Biochemist: A histidine sits on a helical stretch of this target, with the nanobody's CDR1 and CDR2 gathered around it. The protein is UPF0102 protein DBZ36_16145 from Alginatibacterium sediminis, possibly just one domain of it.

The target sequence is: MRAEQQAARYLQGQGLTLVERNFSCRCGEIDIVARDQSVWVFAEVKFRSQQTFGGVDHAISKAKQRKIINTAEFYLHNKGLNINNLQIRFDAVLIENQEPRLRWLKNAFGG

The starting nanobody is: DVQLQASGGGSVQAGGSLRLSCVASQNDISDFFTGWYRQVPGSQRERVALIYLSRATYAGSVEGRFTISRDNAKNSIYLQMNNLKPEDSAVYYCRAFDADDYWGQGTQVTVSS

Folding the sequences together gives this model.
């Protein structure tokens, strides 16, 4: 089972509505686009063979975080939405070989 | 690589107008997502206006008063600011981005009562 499919099923089971997977554009790529009630959620899925210690920066580089943020802005603008009026959240789903095998980090980056 | 140069700031009385300009060099930005942001010291930078291709969006606090536009032949973006209010006082930054972010150096706008 692919890590992204596992993450998508997990988030859906937690009550999120999945909107899209594997969106890409010239700005970058987003693994999962979802809704948490009124909030737009952009989630990065990371598979690691070892436990990730510390914050999200050890699993997802600052450069990758920036690309995800830019791609999310592109995505929402392309849907005809006014980004200034939206609630937006960037999550990480870390899938690891050790317990806990899945860590969902809400509001893991962005601002 | 893109370099952005912002200009057009200054001091104006409430109710007045200013036009900000941002000129890009080194690369064409016609396909970039572009916009204007503002920041008051001690606060986070606020998104003011964005434009991609032909579609523009605005913060609610400036909608109806500000207009963003582009001139692709001059590789430039503009912000026309009308009916200015003291709360519009800030440093205004232009931005262009695709996978990478590029920011202008900022231009000060001061609106007095």
């Amino acid at each position: 089972m692919r890590a992204e499919q596992q993450a998508a099923r997990y988030l859906q089971g937690q009550g999120l509505t999945l909107v899209e997977r594997n969106f890409s554009c010239r700005c970058g790529e987003i693994d999962i686009v979802a809704r948490d009630q009124s909030v737009w959620v952009f989630a990065e899925v990371k598979f690691r063979s070892q436990q990730t210690f510390g914050g999200v920066d050890h699993a997802i580089s600052k450069a990758k975080q920036r690309k995800i943020i830019n791609t999310a802005e592109f995505y929402l603008h392309n849907k005809g939405l006014n980004i200034n009026n939206l609630q937006i959240r960037f999550d990480a789903v870390l899938i690891e070989n050790q317990e806990p095998r899945l860590r969902w980090l809400k509001n893991a980056f962005g601002g | 690589d893109v370099q952005l140069q912002a200009s057009g700031g200054g001091s104006v009385q409430a109710g007045g107008s200013l036009r900000l300009s941002c000129v890009a060099s080194q690369n064409d930005i016609s396909d970039f997502f572009t916009g204007w942001y503002r920041q008051v010291p001690g606060s986070q930078r606020e998104r003011v206006a964005l434009i991609y291709l032909s579609r523009a969006t605005y913060a609610g606090s400036v909608e109806g008063r500000f207009t963003i536009s582009r001139d692709n032949a001059k590789n430039s973006i503009y912000l026309q600011m009308n009916n200015l209010k003291p709360e519009d006082s800030a440093v205004y930054y232009c931005r262009a981005f695709d996978a990478d972010d590029y920011w202008g150096q900022g231009t000060q706008v001061t609106v007095s009562s």

How does it sit?

Structural biologist: That histidine is the target's His77. The site includes helical residues from Arg66 to Asn78, a neighbouring segment from Gly80 to Asn84, and a loop carrying Arg26 and Cys27. The structures, like every verdict on whether binding goes up, down or stays put, come from computation and not measurement. Nanobody numbering simply runs along the chain.

Biochemist: What does Tyr52His do in the binder's CDR2?

Structural biologist: The predicted effect is strongly negative. Tyr52 rests against the target's Phe74 and His77, whereas with histidine no reliable complex emerges. A smaller, more polar ring probably covers that aromatic patch poorly. We keep the starting sequence as the working design.

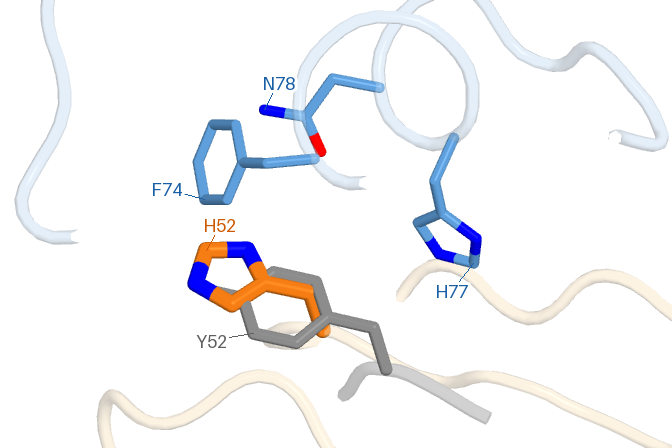
Tyr52His beside the target's Phe74, His77 and Asn78, with the old side chain gray, the new one orange and target residues blue. Only one of the repeated predictions is pictured each time, with dashes for its possible hydrogen bonds; the discussion ignores those that don't recur across predictions.

Biochemist: And Asp98Gln, in CDR3?

Structural biologist: It is predicted to improve binding. Aspartate forms a salt bridge with the target's Arg26. Glutamine lies against that arginine instead, and the backbone hydrogen bond to the target's Asn70 survives. A longer, neutral side chain may fit better here than a charge that is costly to strip of water. Gln98 joins the working design.

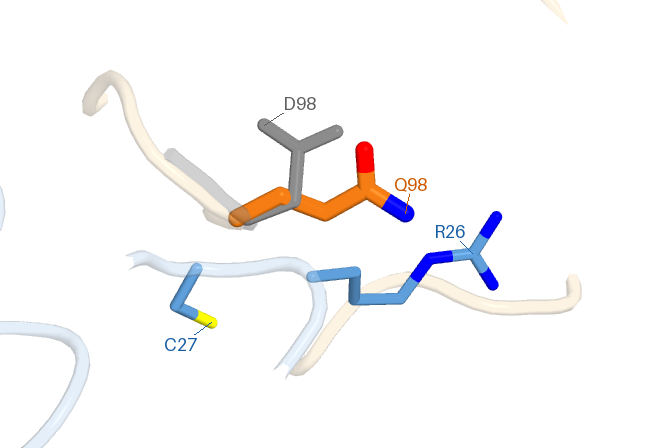
Asp98Gln with the target's Arg26 and Cys27.

Biochemist: How about Tyr58Trp together with Ala59Val, both in CDR2?

Structural biologist: That variant is expected to be a weaker binder. Position 58 keeps its backbone hydrogen bond to the target's Asn82, and 59 still only grazes Asn84. The binder's Arg47 even gains a hydrogen bond to Asn84, and its Phe97 reaches the target's Cys27. The contacts don't explain the decline, and neither change is kept.

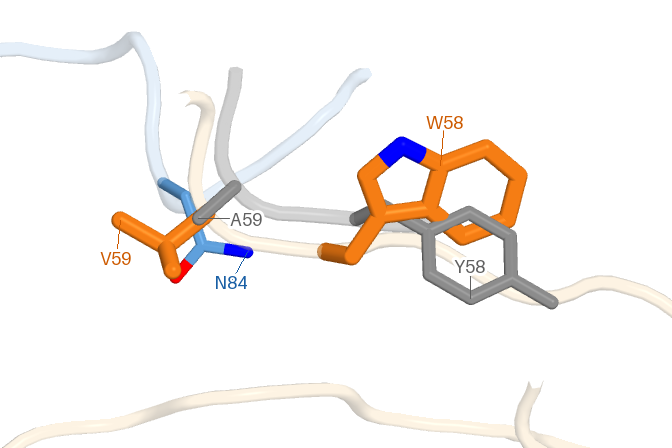
Tyr58Trp and Ala59Val near the target's Asn84.

Biochemist: What happens with Asp101Asn in CDR3?

Structural biologist: The predicted effect is positive. Asp101 packs and forms a salt bridge with the target's Arg66, and hydrogen bonds to Asn70. Asparagine retains only the bond to Asn70, while the binder's Arg47 loses touch with the target's Ile83. Lost contacts hardly explain a gain, but perhaps a neutral amide of the same size partners Asn70 better. The working design now has Gln98 and Asn101.

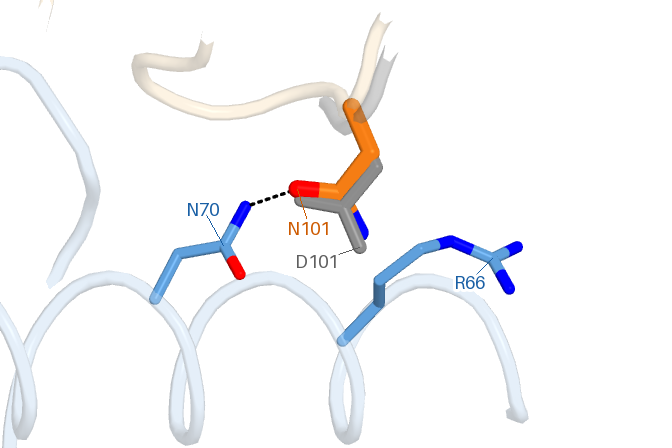
Asp101Asn with the target's Arg66 and Asn70.

Biochemist: Suppose we combine Arg55Gly in CDR2 with Ala99Glu in CDR3?

Structural biologist: The pair is predicted to impair binding severely. Arg55 normally hydrogen bonds with the target's His77 and the backbone of Gly80. Ala99 nestles against the target's Cys27 and Lys67, with a backbone bond to Asn70. The variant has no dependable placement. Losing the arginine or crowding the alanine's space could each be responsible, so we keep both original residues.

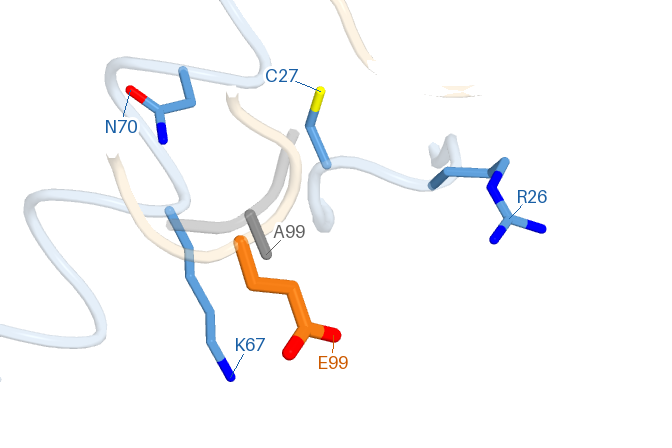
Ala99Glu among the target's Arg26, Cys27, Lys67 and Asn70.

Biochemist: Does Ala56Pro in CDR2 matter?

Structural biologist: Predicted binding is essentially unchanged. Neither residue makes lasting contact with the target. The binder's Arg55 loses its hydrogen bond to the target's Gly80 backbone, which suggests that particular bond is dispensable. The working design keeps alanine.

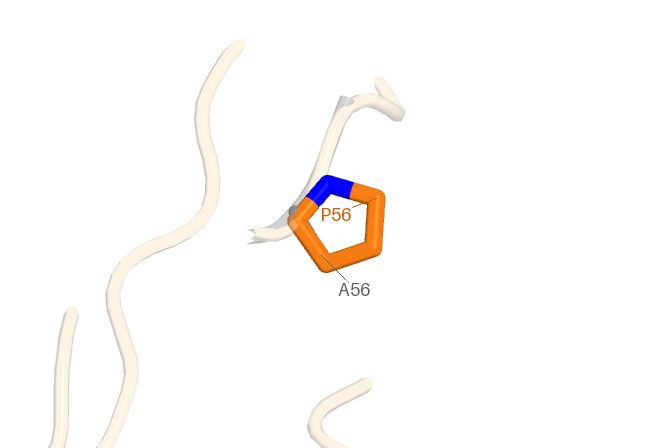
Ala56Pro, with no target residue close enough to draw.

Biochemist: What about Phe33Tyr in CDR1 with Phe97Thr in CDR3?

Structural biologist: Expect a much weaker binder. Phe33 lies on the target's Phe74 and His77, but tyrosine trades Phe74 for Glu73. Phe97 spans the target's Cys27, Asn70 and Glu73, while threonine reaches only Asn70. The binder's Thr57 picks up His77, but Gln98 loses its bond to Asn70 and Ala99 leaves Cys27. CDR3 seems to loosen, though either change could contribute. Both are dropped.

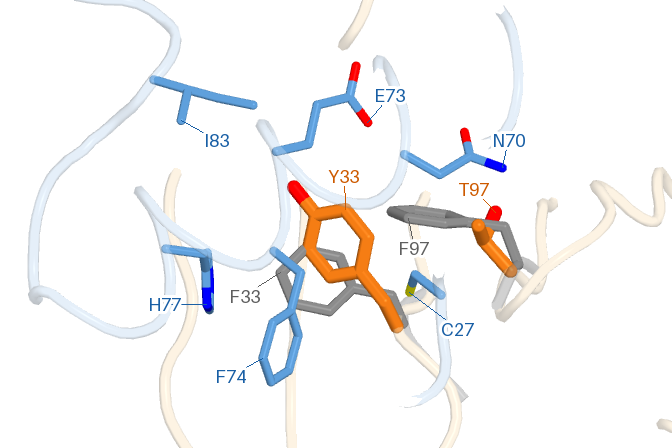
Phe33Tyr and Phe97Thr with the target's Cys27, Asn70, Glu73, Phe74, His77 and Ile83.

Biochemist: And Asn101Gly?

Structural biologist: Its predicted effect is heavily negative. Glycine removes the amide that hydrogen bonds to the target's Asn70, and the nanobody no longer settles into a clear position. Added loop flexibility may compound the loss. Asn101 stays.

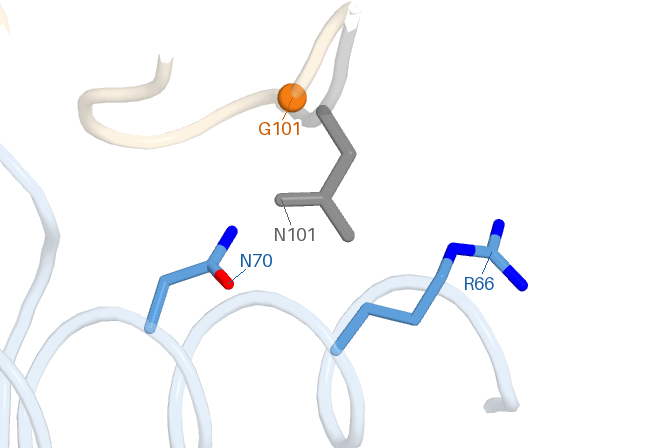
Asn101Gly near the target's Arg66 and Asn70.

Biochemist: How does Thr57Leu in CDR2 fare alongside Phe97Leu?

Structural biologist: Together they are predicted to impair binding greatly. Position 57 moves from the target's Asn82 to His77 and Gly80, and the binder's Arg55 loses its hydrogen bonds to the backbone of those residues. Leu97 still touches the target's Cys27 and Asn70 but misses Glu73. New contacts elsewhere, such as the binder's Phe33 against Glu73, don't compensate. Leu57 may be displacing Arg55, but the changes can't be separated, and neither is retained.

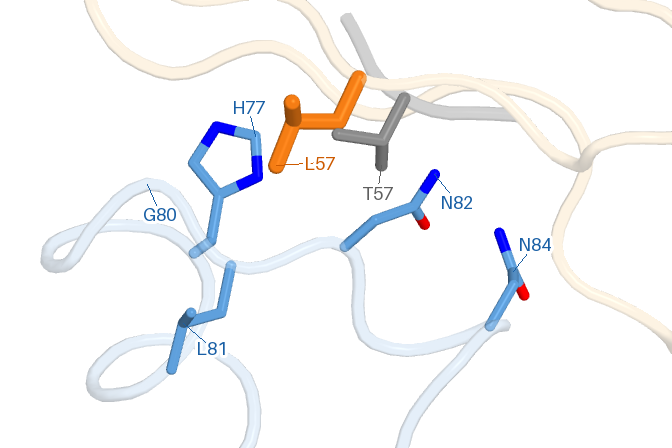
Thr57Leu with the target's His77, Gly80, Leu81, Asn82 and Asn84.

Biochemist: What does Phe33Ser give?

Structural biologist: A far weaker binder, by prediction. The ring that covered the target's Phe74 and His77 is gone, and no convincing complex remains. Serine is presumably too short and polar to fill that space, so it is rejected.

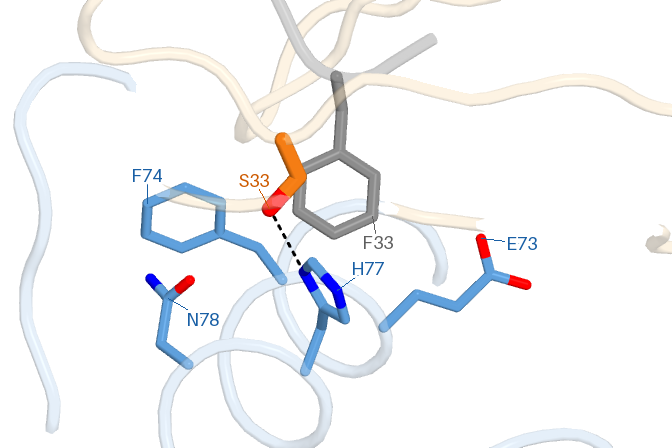
Phe33Ser facing the target's Glu73, Phe74, His77 and Asn78.

Biochemist: And Ala99Tyr with Asn101Ser?

Structural biologist: The predicted effect is sharply negative. Ala99's fit against the target's Cys27 and Lys67 and Asn101's bond to Asn70 give way to an uncertain arrangement. Tyrosine may be too bulky, serine too short, or both. The working design stands.

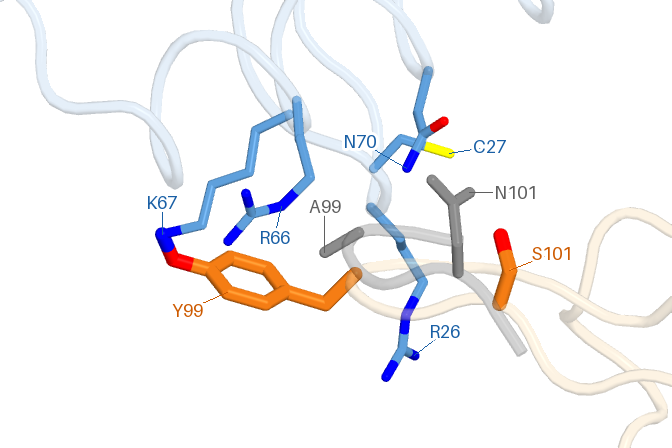
Ala99Tyr and Asn101Ser with the target's Arg26, Cys27, Arg66, Lys67 and Asn70.

Biochemist: What about Arg55Gln?

Structural biologist: That alone is predicted to impair binding drastically. Arginine reaches the target's backbone at His77 and Gly80, where a helix gives way to a loop, and with glutamine the docking becomes unreliable. Helix ends often expose carbonyl oxygens that suit a long, positive hydrogen bond donor, and glutamine probably lacks the reach and charge. Arg55 remains.

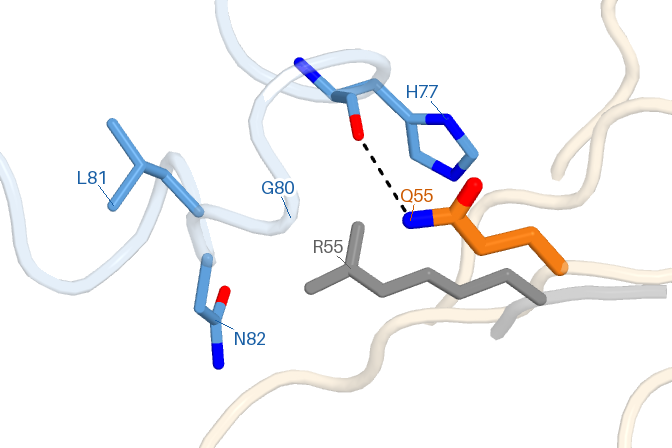
Arg55Gln beside the target's His77, Gly80, Leu81 and Asn82.

Biochemist: How does Thr57Asn compare?

Structural biologist: It is expected to be a weaker binder. Asparagine keeps threonine's packing on the target's Asn82 and adds a hydrogen bond to His77. The binder's Arg55 loses its bond to Gly80, but that also happened harmlessly with Ala56Pro, so the contacts leave the decline unexplained. Threonine's compact, branched shape may simply fit better, and we keep it.

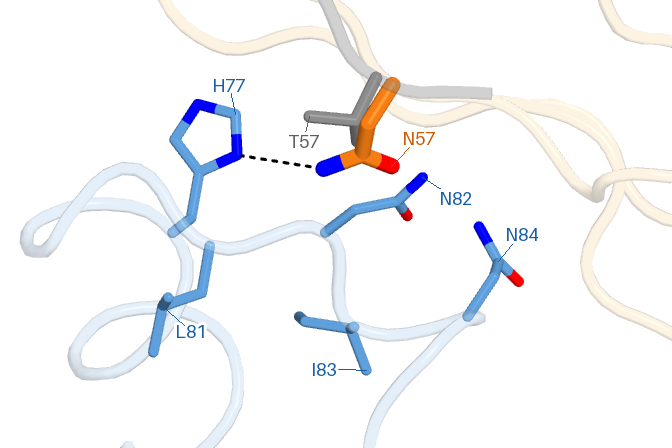
Thr57Asn with the target's His77, Leu81, Asn82, Ile83 and Asn84.

Biochemist: And Asn101Gln?

Structural biologist: The predicted effect is negative. The longer amide lies against the target's Arg66 and gives up the hydrogen bond to Asn70. The binder's Arg95 also comes near Arg66, bringing like charges together, and its Arg55 lets go of Gly80. One extra methylene seems enough to misplace the amide, so asparagine stays.

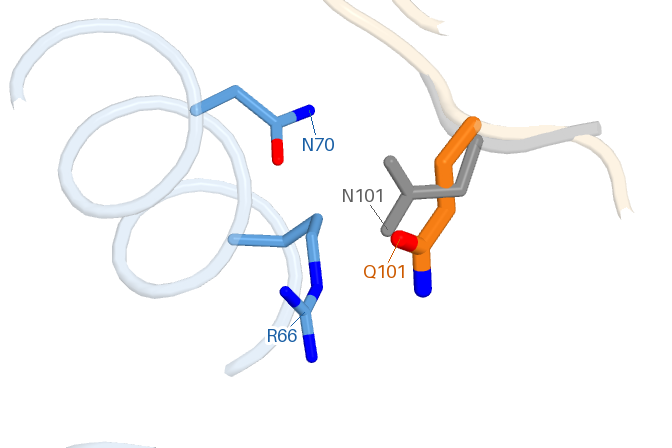
Asn101Gln with the target's Arg66 and Asn70.

Biochemist: What comes of Tyr58Gly with Phe97Pro?

Structural biologist: They are predicted to impair binding badly. Tyr58 had a backbone bond to the target's Asn82, and Phe97 covered Cys27, Asn70 and Glu73. Without those rings, no trustworthy binding mode appears. Glycine could slacken CDR2 and proline could distort CDR3, so the blame is uncertain. We take neither.

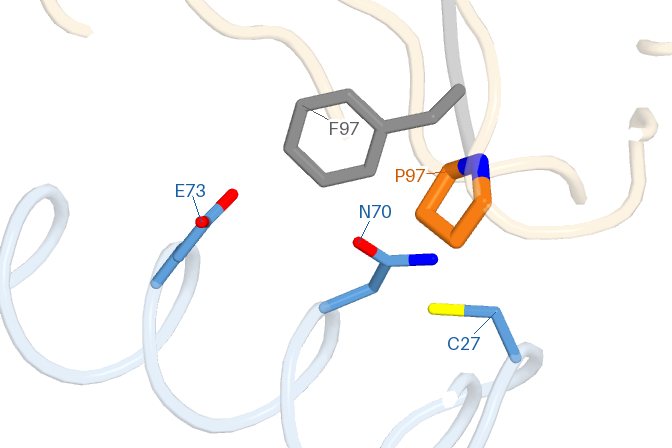
Phe97Pro near the target's Cys27, Asn70 and Glu73.

Biochemist: And Phe33Met with Leu53Arg, in CDR1 and CDR2?

Structural biologist: This variant is expected to be a stronger binder. Methionine packs against the target's Phe74 and His77, as phenylalanine did, and the binder's Arg47 regains contact with the target's Ile83. Position 53 has no consistent target contact before or after. A flexible hydrophobic chain may mould well to those rings, but neither change can be credited alone. Both enter the working design.

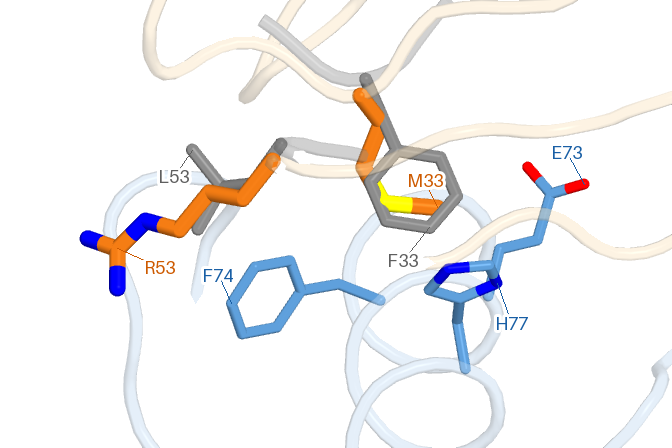
Phe33Met and Leu53Arg, with the target's Glu73, Phe74 and His77.

Biochemist: What does Ala99Gly do?

Structural biologist: Its predicted effect is strongly negative. Glycine keeps the backbone bond to the target's Asn70 but loses the packing on Cys27 and Lys67, and neighbouring Gln98 loses its own bond to Asn70. The methyl group apparently fills a small recess and steadies the loop. Ala99 stays.

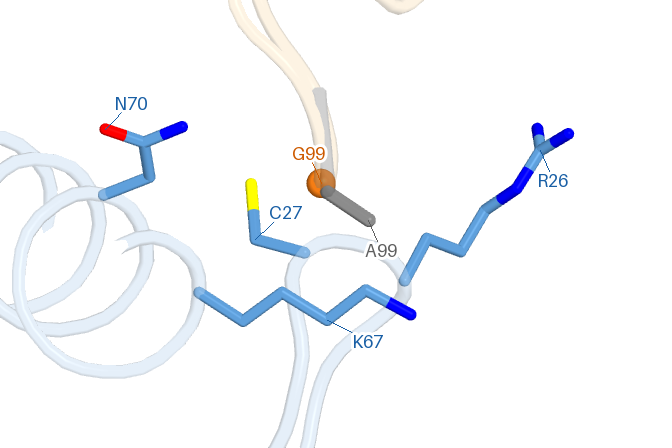
Ala99Gly among the target's Arg26, Cys27, Lys67 and Asn70.

Biochemist: Which design comes out best overall?

Structural biologist: The one carrying Phe33Met, Leu53Arg, Asp98Gln and Asp101Asn. It is expected to be a much stronger binder than the start, and its interface is modelled with confidence.

Its sequence is: DVQLQASGGGSVQAGGSLRLSCVASQNDISDFMTGWYRQVPGSQRERVALIYRSRATYAGSVEGRFTISRDNAKNSIYLQMNNLKPEDSAVYYCRAFQADNYWGQGTQVTVSS

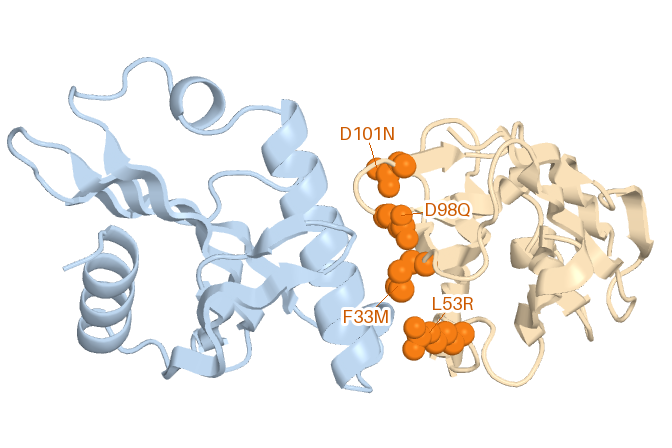
The final complex, with the target pale blue, the binder pale orange and side chains that differ from the start as orange spheres.

Biochemist: So what does this target want from a binder?

Structural biologist: The predictions favor hydrophobic cover for the target's Phe74 and His77, supplied by methionine or phenylalanine at binder position 33 and tyrosine at 52. They favor arginine at 55 to meet the target's backbone at the helix end, with Thr57 and the backbone of Tyr58 against its Asn82.

In CDR3, they favor neutral amides at 98 and 101, alanine at 99, and keeping Phe97, although that residue was only changed in pairs. Much of this loop converges on the target's Asn70. Charge still has a place: the binder's Arg47 and Arg95 pair with the target's Glu73, and its Asp100 with Arg66, though none of those positions was varied.

The predictions argue against small or more polar replacements at 33 and 52, shortening Arg55, glycine at 99 or 101, and lengthening Asn101. Bulk at 57 or 99 is suspect, on evidence from paired changes. An extra salt bridge or hydrogen bond is no guarantee of better predicted binding, and here side chain length and fit seem to matter more.